Client: A phenylalanine on a target helix meets all three binding loops of my nanobody. The target is the tyrosine-protein phosphatase domain of human serine/threonine/tyrosine-interacting protein.

Target sequence: EMQEILPGLFLGPYSSAMKSKLPVLQKHGITHIICIRQNIEANFIKPNFQQLFRYLVLDIADNPVENIIRFFPMTKEFIDGSLQMGGKVLVHGNAGISRSAAFVIAYIMETFGMKYRDAFAYVQERRFCINPNAGFVHQLQEYEAIYLA

Starting nanobody: QLQLVESGGGLVQAGGSMRLSCAASGSIDDFYAGWHRQAPGKQRELVAAILGSTTSYDDSVKGRFTISRDNTKNTVYLQMNSLKVEDTAVYYCARMAVVGGRRKKYWGQGTQVTVSS

Folding the sequences together gives this model.
């Protein structure tokens, strides 16, 4: 259910990071997980493997008014750090459609100099269901100017 | 250590064709290759990219430009057809390598493409 978007970078739903999926995560060589959830979802979306994997847990609603741009430097550094050490990263939210997709798109935009439309198409080709909410799309489009400056 | 050498630029008339080359020496990450351009007074913009087996093009060049790679020569190409005056720019090759434990994008020095009417 999770897809490899770039070498070592995976995008998927919480169901790919549940306790029962440890064998699958280990088979793919996952070493780092970005868990994107609201604090009110904490009883249902859990960082299940903190003893085994390095976690980054972000408190972010799937809501058009959430400011996600402020987190992009942190997630970029987390992903870059893992990949350069030979690690692999899973980025997940709940369904792997909006929040986690937005962060993977942002990573690709900054890393390769791609505009939102092209980065979205690249990710969607590998995970068809992605659909960041409209506020996130607007912020990703604004982000084009920020990392280019 | 890593060196990127762009070649193939120059002066060409509108409607003409030109092929740019980007040869890499040293250790390189074969996943990413890109061509960017910078016209006077403008920011550098992505023109074409290879990400693994996927190619991507800016709308302004789709159907006219083709990015390709020859891994045996560690060289990336940009075939530019039906050139327009608006394509006039310095073209830069971008590749990736691991430097100091981090993946880093490296740029060539640039090659001028001038399209005359």
């Amino acid at each position: 259910e999770m897809q490899e978007i770039l070498p070592g970078l995976f995008l998927g739903p919480y169901s790919s990071a549940m306790k029962s999926k440890l064998p699958v995560l280990q088979k793919h060589g996952i070493t780092h997980i970005i868990c994107i959830r609201q604090n009110i979802e904490a009883n249902f979306i859990k960082p299940n493997f903190q003893q085994l994997f390095r976690y980054l847990v972000l408190d972010i609603a799937d809501n058009p008014v959430e400011n996600i741009i402020r987190f992009f430097p942190m997630t970029k550094e987390f992903i870059d750090g893992s990949l350069q050490m030979g690690g692999k990263v899973l980025v997940h939210g709940n369904a792997g459609i909006s929040r986690s997709a937005a962060f993977v798109i942002a990573y690709i935009m900054e890393t390769f100099g791609m505009k939102y439309r092209d980065a979205f198409a690249y990710v969607q080709e590998r995970r068809f269901c992605i659909n960041p909410n409209a506020g996130f799309v607007h912020q990703l489009q604004e982000y084009e100017a920020i990392y280019l400056a | 250590q890593l060196q990127l050498v762009e070649s193939g630029g120059g002066l060409v008339q509108a409607g003409g064709s030109m092929r740019l080359s980007c040869a890499a020496s040293g250790s390189i990450d074969d996943f990413y290759a890109g061509w960017h351009r910078q016209a006077p007074g403008k920011q550098r913009e992505l023109v074409a990219a290879i990400l693994g087996s996927t190619t991507s093009y800016d709308d302004s060049v789709k159907g006219r430009f083709t990015i390709s790679r020859d891994n045996t020569k560690n060289t990336v190409y940009l075939q530019m057809n039906s050139l327009k005056v608006e394509d006039t720019a310095v073209y830069y090759c971008a590749r990736m390598a691991v430097v100091g434990g981090r993946r880093k994008k490296y740029w060539g020095q640039g090659t001028q493409v001038t399209v005359s009417s």

Consultant: That is Phe112, numbering each chain sequentially rather than by an antibody scheme. With the target's Met114 and Tyr122, it forms a hydrophobic patch bordered by charged residues. The structures here are models, so every effect on binding is a prediction rather than a measurement.

Client: With the starting nanobody as the baseline, what does L51F in CDR2 do?

Consultant: It is predicted to bind far more weakly. The binder's Leu51 rests against all three patch residues, and with phenylalanine the nanobody has no reliable placement. The ring may be too bulky.

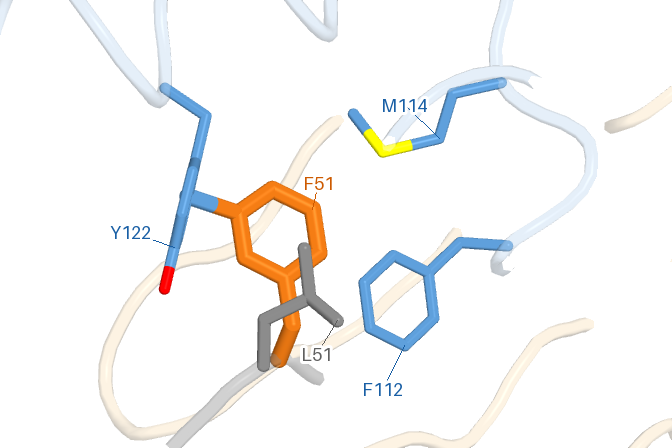
L51F is shown with the old side chain gray, the new one orange, and target residues Phe112, Met114 and Tyr122 blue. Dashes in these pictures mark polar contacts in a single prediction; the text counts only contacts that most of the models share.

Client: How about Y32I in CDR1 with R103F in CDR3?

Consultant: The pair is expected to hurt. The binder's Tyr32 lies against target Phe112, while its Arg103 only grazes target Pro7, Leu83 and Gln84. The new pose is uncertain, and neither swap can be singled out.

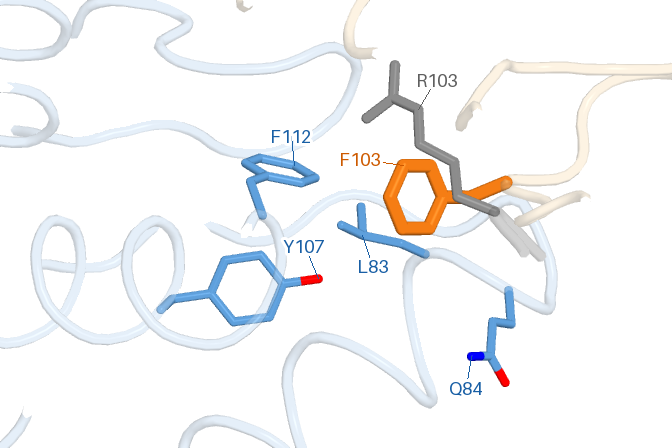
R103F is overlaid near target Leu83, Gln84, Tyr107 and Phe112.

Client: And F31L in CDR1 with K105L in CDR3?

Consultant: The calculation disfavors it. The smaller Leu31 keeps target Pro7 but loses Leu6, and Leu105 cannot make lysine's hydrogen bond to the target's Thr111 backbone. Hydrogen bonds appear elsewhere, to target Phe112 and Glu125, while one to Arg126 disappears.

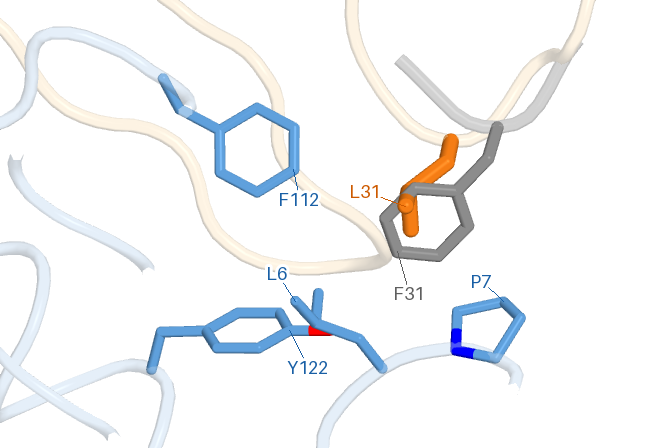
F31L appears with target Leu6, Pro7, Phe112 and Tyr122.

Client: What about L51V with Y57N, both in CDR2?

Consultant: Much weaker binding is predicted, with no dependable pose. The binder's Tyr57 only brushes target Arg117 and Asp118, so I suspect the shorter valine fills the patch poorly, though this candidate doesn't isolate it.

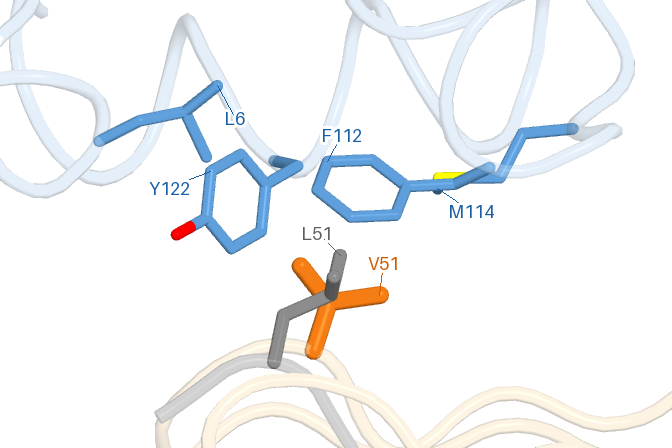
L51V is drawn among target Leu6, Phe112, Met114 and Tyr122.

Client: Y32L together with S56Y?

Consultant: That is strongly disfavored. It removes an aromatic partner of target Phe112 and puts a large ring where the binder's Ser56 skims target Met114 and Asp118. Either could matter, but the model is too uncertain to say.

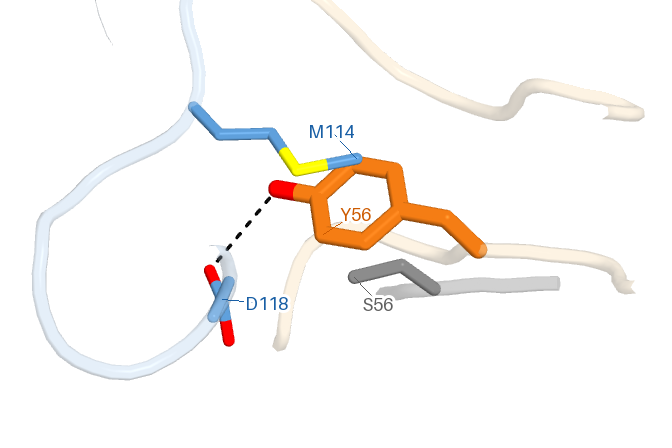
S56Y is shown beside target Met114 and Asp118.

Client: What happens with Y32F and T54V?

Consultant: This candidate is predicted to bind more weakly. The binder's Thr54 touches target Tyr122 and hydrogen-bonds to Arg126, and valine lacks its hydroxyl. Position 32 also loses a hydroxyl. Without a trustworthy pose, the cause stays open.

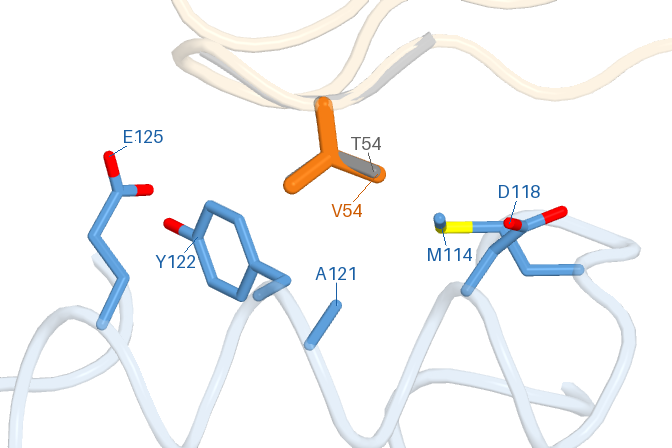
T54V is overlaid near target Met114, Asp118, Tyr122 and Glu125.

Client: And L51W with S56Y?

Consultant: They are expected to hurt badly. Both enlarge side chains near target Met114, and no convincing arrangement emerges. Crowding is a plausible reason.

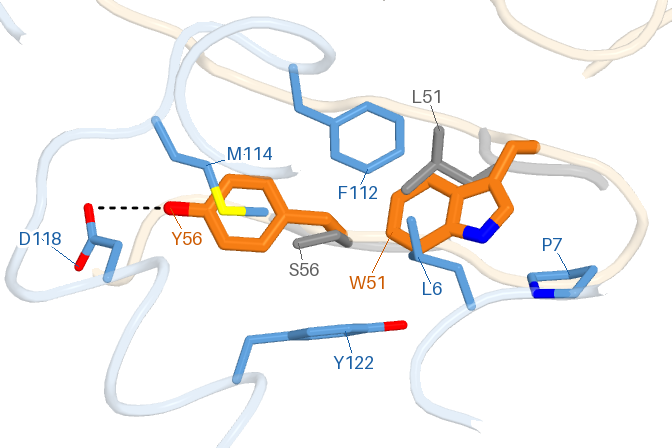
L51W and S56Y are overlaid near target Phe112, Met114, Asp118 and Tyr122.

Client: What does R102Y in CDR3 do?

Consultant: Predicted binding is essentially unchanged, so the baseline stays. Tyrosine keeps arginine's contact with target Gln84 and adds a hydrogen bond to it, while binder Arg103 gains one to the target's Pro7 backbone. Such bonds may merely replace bonds to water.

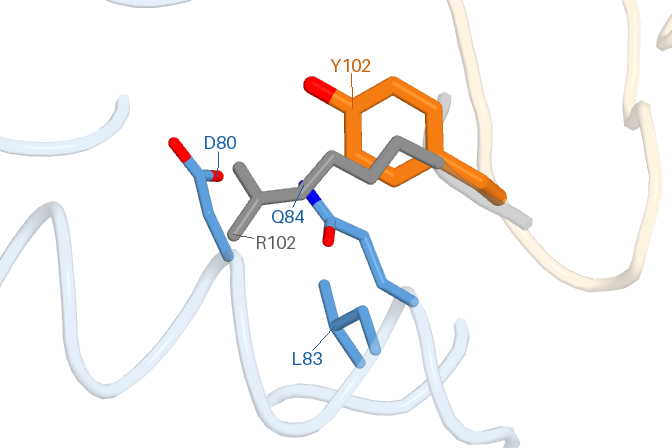
R102Y is overlaid beside target Asp80, Leu83 and Gln84.

Client: And Y32F alone?

Consultant: It is slightly favored and becomes the baseline. The ring still meets target Phe112, so the hydroxyl seems dispensable. That points to T54V, or the combination, as the trouble in the earlier pair.

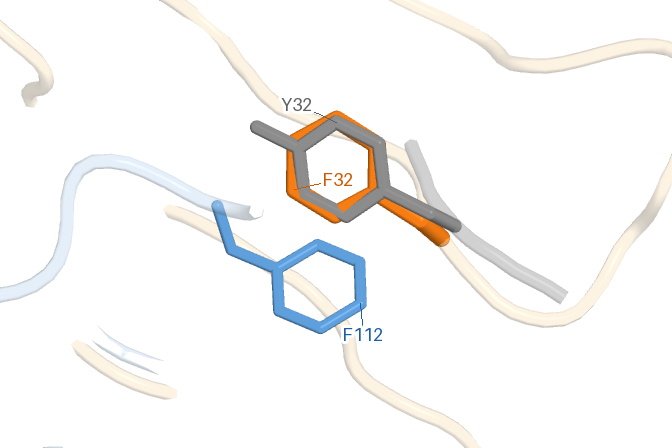
Y32F is shown with target Phe112.

Client: From there, L51I with R102T?

Consultant: The calculation heavily disfavors them and settles on no clear pose. Isoleucine matches leucine's size but branches nearer the backbone, which may fit the patch badly. Threonine may also forfeit the packing and hydrogen bond that binder Arg102 now has with target Gln84.

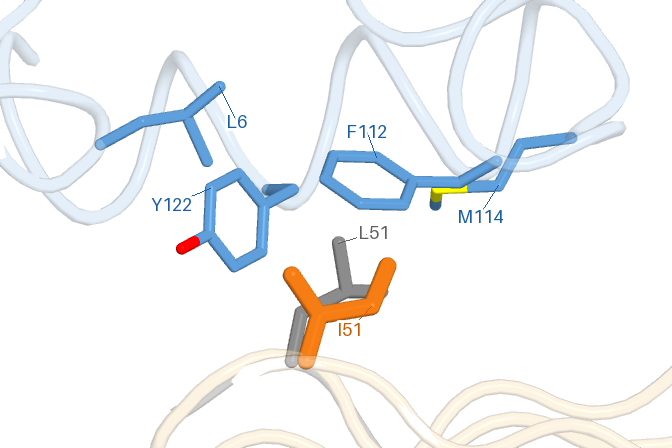
L51I appears among target Leu6, Phe112, Met114 and Tyr122.

Client: What about L51D?

Consultant: It is predicted to bind far more weakly, and its placement is unreliable. Aspartate removes leucine's hydrophobic packing and brings a charge that is probably costly to bury.

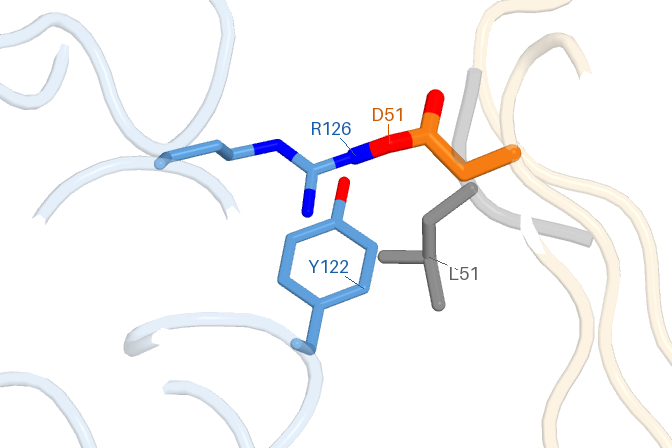
L51D is overlaid near target Tyr122 and Arg126.

Client: L51W with S56V?

Consultant: That is expected to hurt greatly, with no credible pose. Tryptophan fares poorly with either partner at binder position 56, which suggests it is too large for leucine's place on the patch.

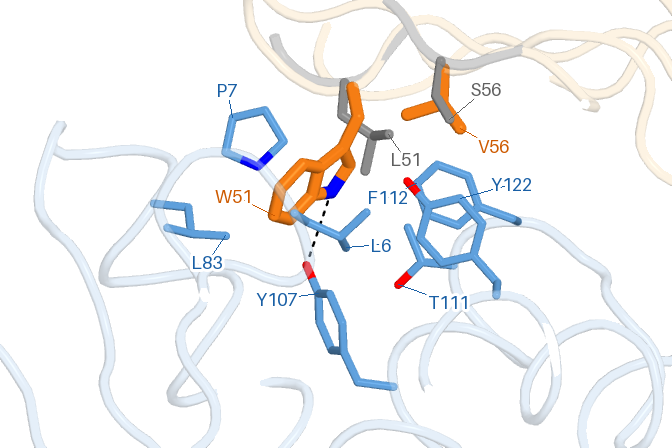
L51W and S56V are overlaid near target Leu6, Pro7, Phe112 and Tyr122.

Client: How does L51F fare on this baseline?

Consultant: Again it is strongly disfavored. Leucine's contacts give way to an uncertain pose, so having Phe32 in the binder apparently does nothing to accommodate the ring.

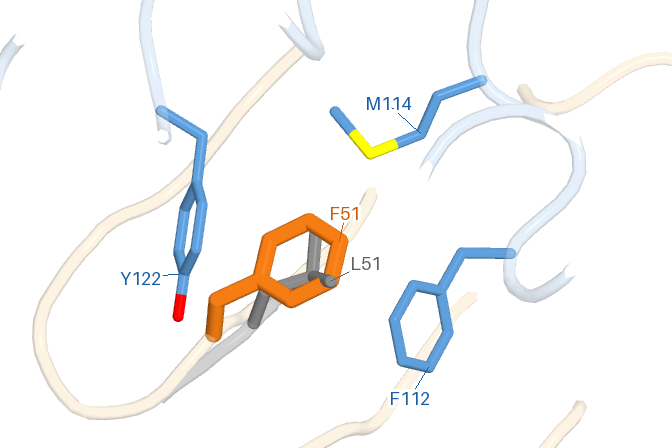
L51F is drawn with target Phe112, Met114 and Tyr122.

Client: And M96L in CDR3?

Consultant: Weaker binding is predicted. Both side chains touch target Phe112. Salt bridges to target Lys115 and Arg117 appear, while binder Thr54 loses a hydrogen bond to target Glu125. The contacts don't clearly explain the result, though flexible methionine may fit the ring better.

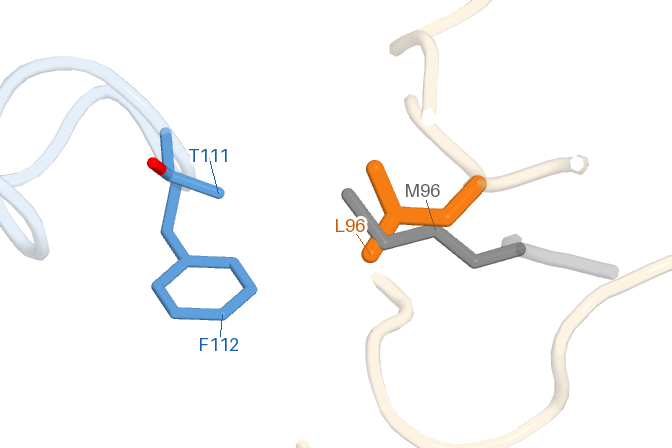
M96L appears beside target Thr111 and Phe112.

Client: What about S53R, T54V and R103M together?

Consultant: This candidate is predicted to bind much more tightly and becomes the baseline. Where the binder's Ser53 hardly reaches target Arg126, Arg53 forms a salt bridge with target Glu125. Val54 gives up threonine's hydrogen bonds but extends its packing from target Tyr122 to Met114 and Asp118. Met103 trades arginine's hydrogen bond to target Tyr107 for packing and a backbone-to-backbone bond with Leu83.

The pose also shifts, bringing binder Ser56 against target Met114 and Asp118 and breaking the salt bridge from binder Asp59 to target Arg117. No single swap earns the credit, and T54V's earlier showing suggests that context matters.

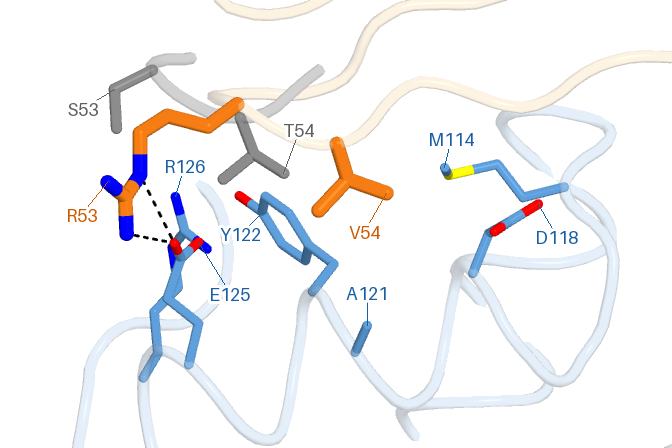
T54V and S53R are shown with target Met114, Asp118, Tyr122, Glu125 and Arg126.

Client: A33G in CDR1 with G100D in CDR3?

Consultant: They are expected to help, and both carry forward. Neither position holds a steady contact with the target before or after, though binder Ser56 gains a hydrogen bond to the target's Lys115 backbone. The effect may be indirect, through loop shape.

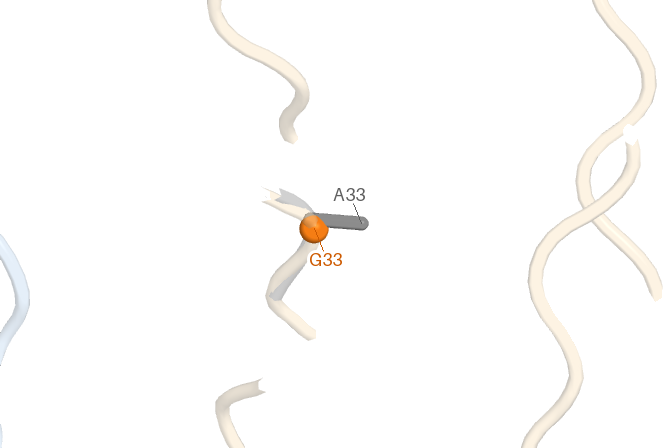
A33G is shown with no target residue close enough to draw.

Client: And R53G with M103Y?

Consultant: The calculation slightly favors this pair, making it the baseline. By now binder Arg53 only grazes target Glu125, so losing that contact probably costs little. Tyr103 lacks methionine's backbone bond to target Leu83 but still lies against it, and adds packing and a hydrogen bond at target Pro7.

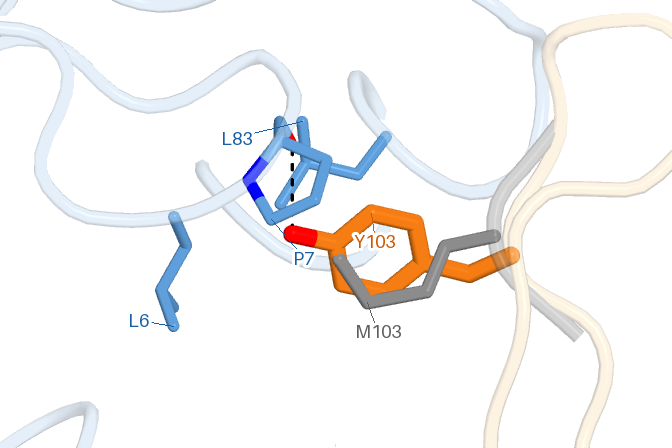
M103Y appears with target Leu6, Pro7 and Leu83.

Client: What about F31N, L51V and R102Y?

Consultant: Far weaker binding is predicted. Polar Asn31 loses phenylalanine's contacts with target Pro7 and Phe112, and Val51 keeps the patch but loses target Leu6. Tyr102 gains target Leu83 while giving up Met85. The binder's Val98 contact and Tyr103 hydrogen bond with target Pro7 also go, so a loosened grip around Leu6 and Pro7 is a likely cause.

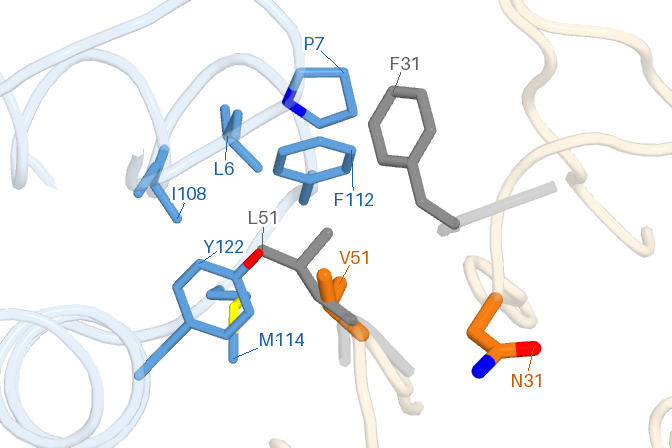
L51V and F31N are drawn among target Leu6, Pro7, Phe112, Met114 and Tyr122.

Client: Which design comes out best overall?

Consultant: The one carrying Y32F, A33G, S53G, T54V, G100D and R103Y relative to the start. It is predicted to bind far more tightly, with a confidently modeled interface.

Final nanobody: QLQLVESGGGLVQAGGSMRLSCAASGSIDDFFGGWHRQAPGKQRELVAAILGGVTSYDDSVKGRFTISRDNTKNTVYLQMNSLKVEDTAVYYCARMAVVDGRYKKYWGQGTQVTVSS

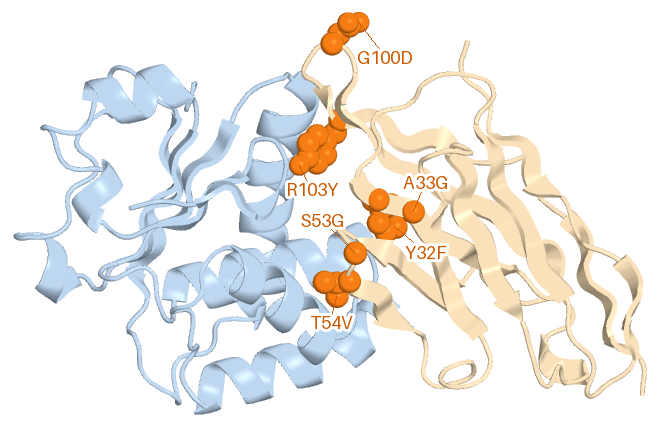
The final complex shows the target in pale blue, the binder in pale orange, and side chains that differ from the start as orange spheres.

Client: So what does this target want from a binder?

Consultant: The predictions favor closely fitted hydrophobic cover for the target's Phe112, Met114 and Tyr122. On the binder, that means leucine at 51, phenylalanines at 31 and 32, methionine at 96 and, alongside its companion swaps, valine at 54.

Around that core, they favor a small polar Ser56 bonding to target Lys115 and Asp118, and an aromatic Tyr103 spanning target Pro7 and Leu83. The binder's Asp59 pairs with target Lys115, and its position 102 accepts arginine or tyrosine on the starting design.

Above all, avoid replacing the binder's Leu51: every candidate with a larger, smaller, differently branched or charged residue there is strongly disfavored. Candidates that remove the ring at 31 or 32, or enlarge 56, are disfavored too, though each carries other swaps as well.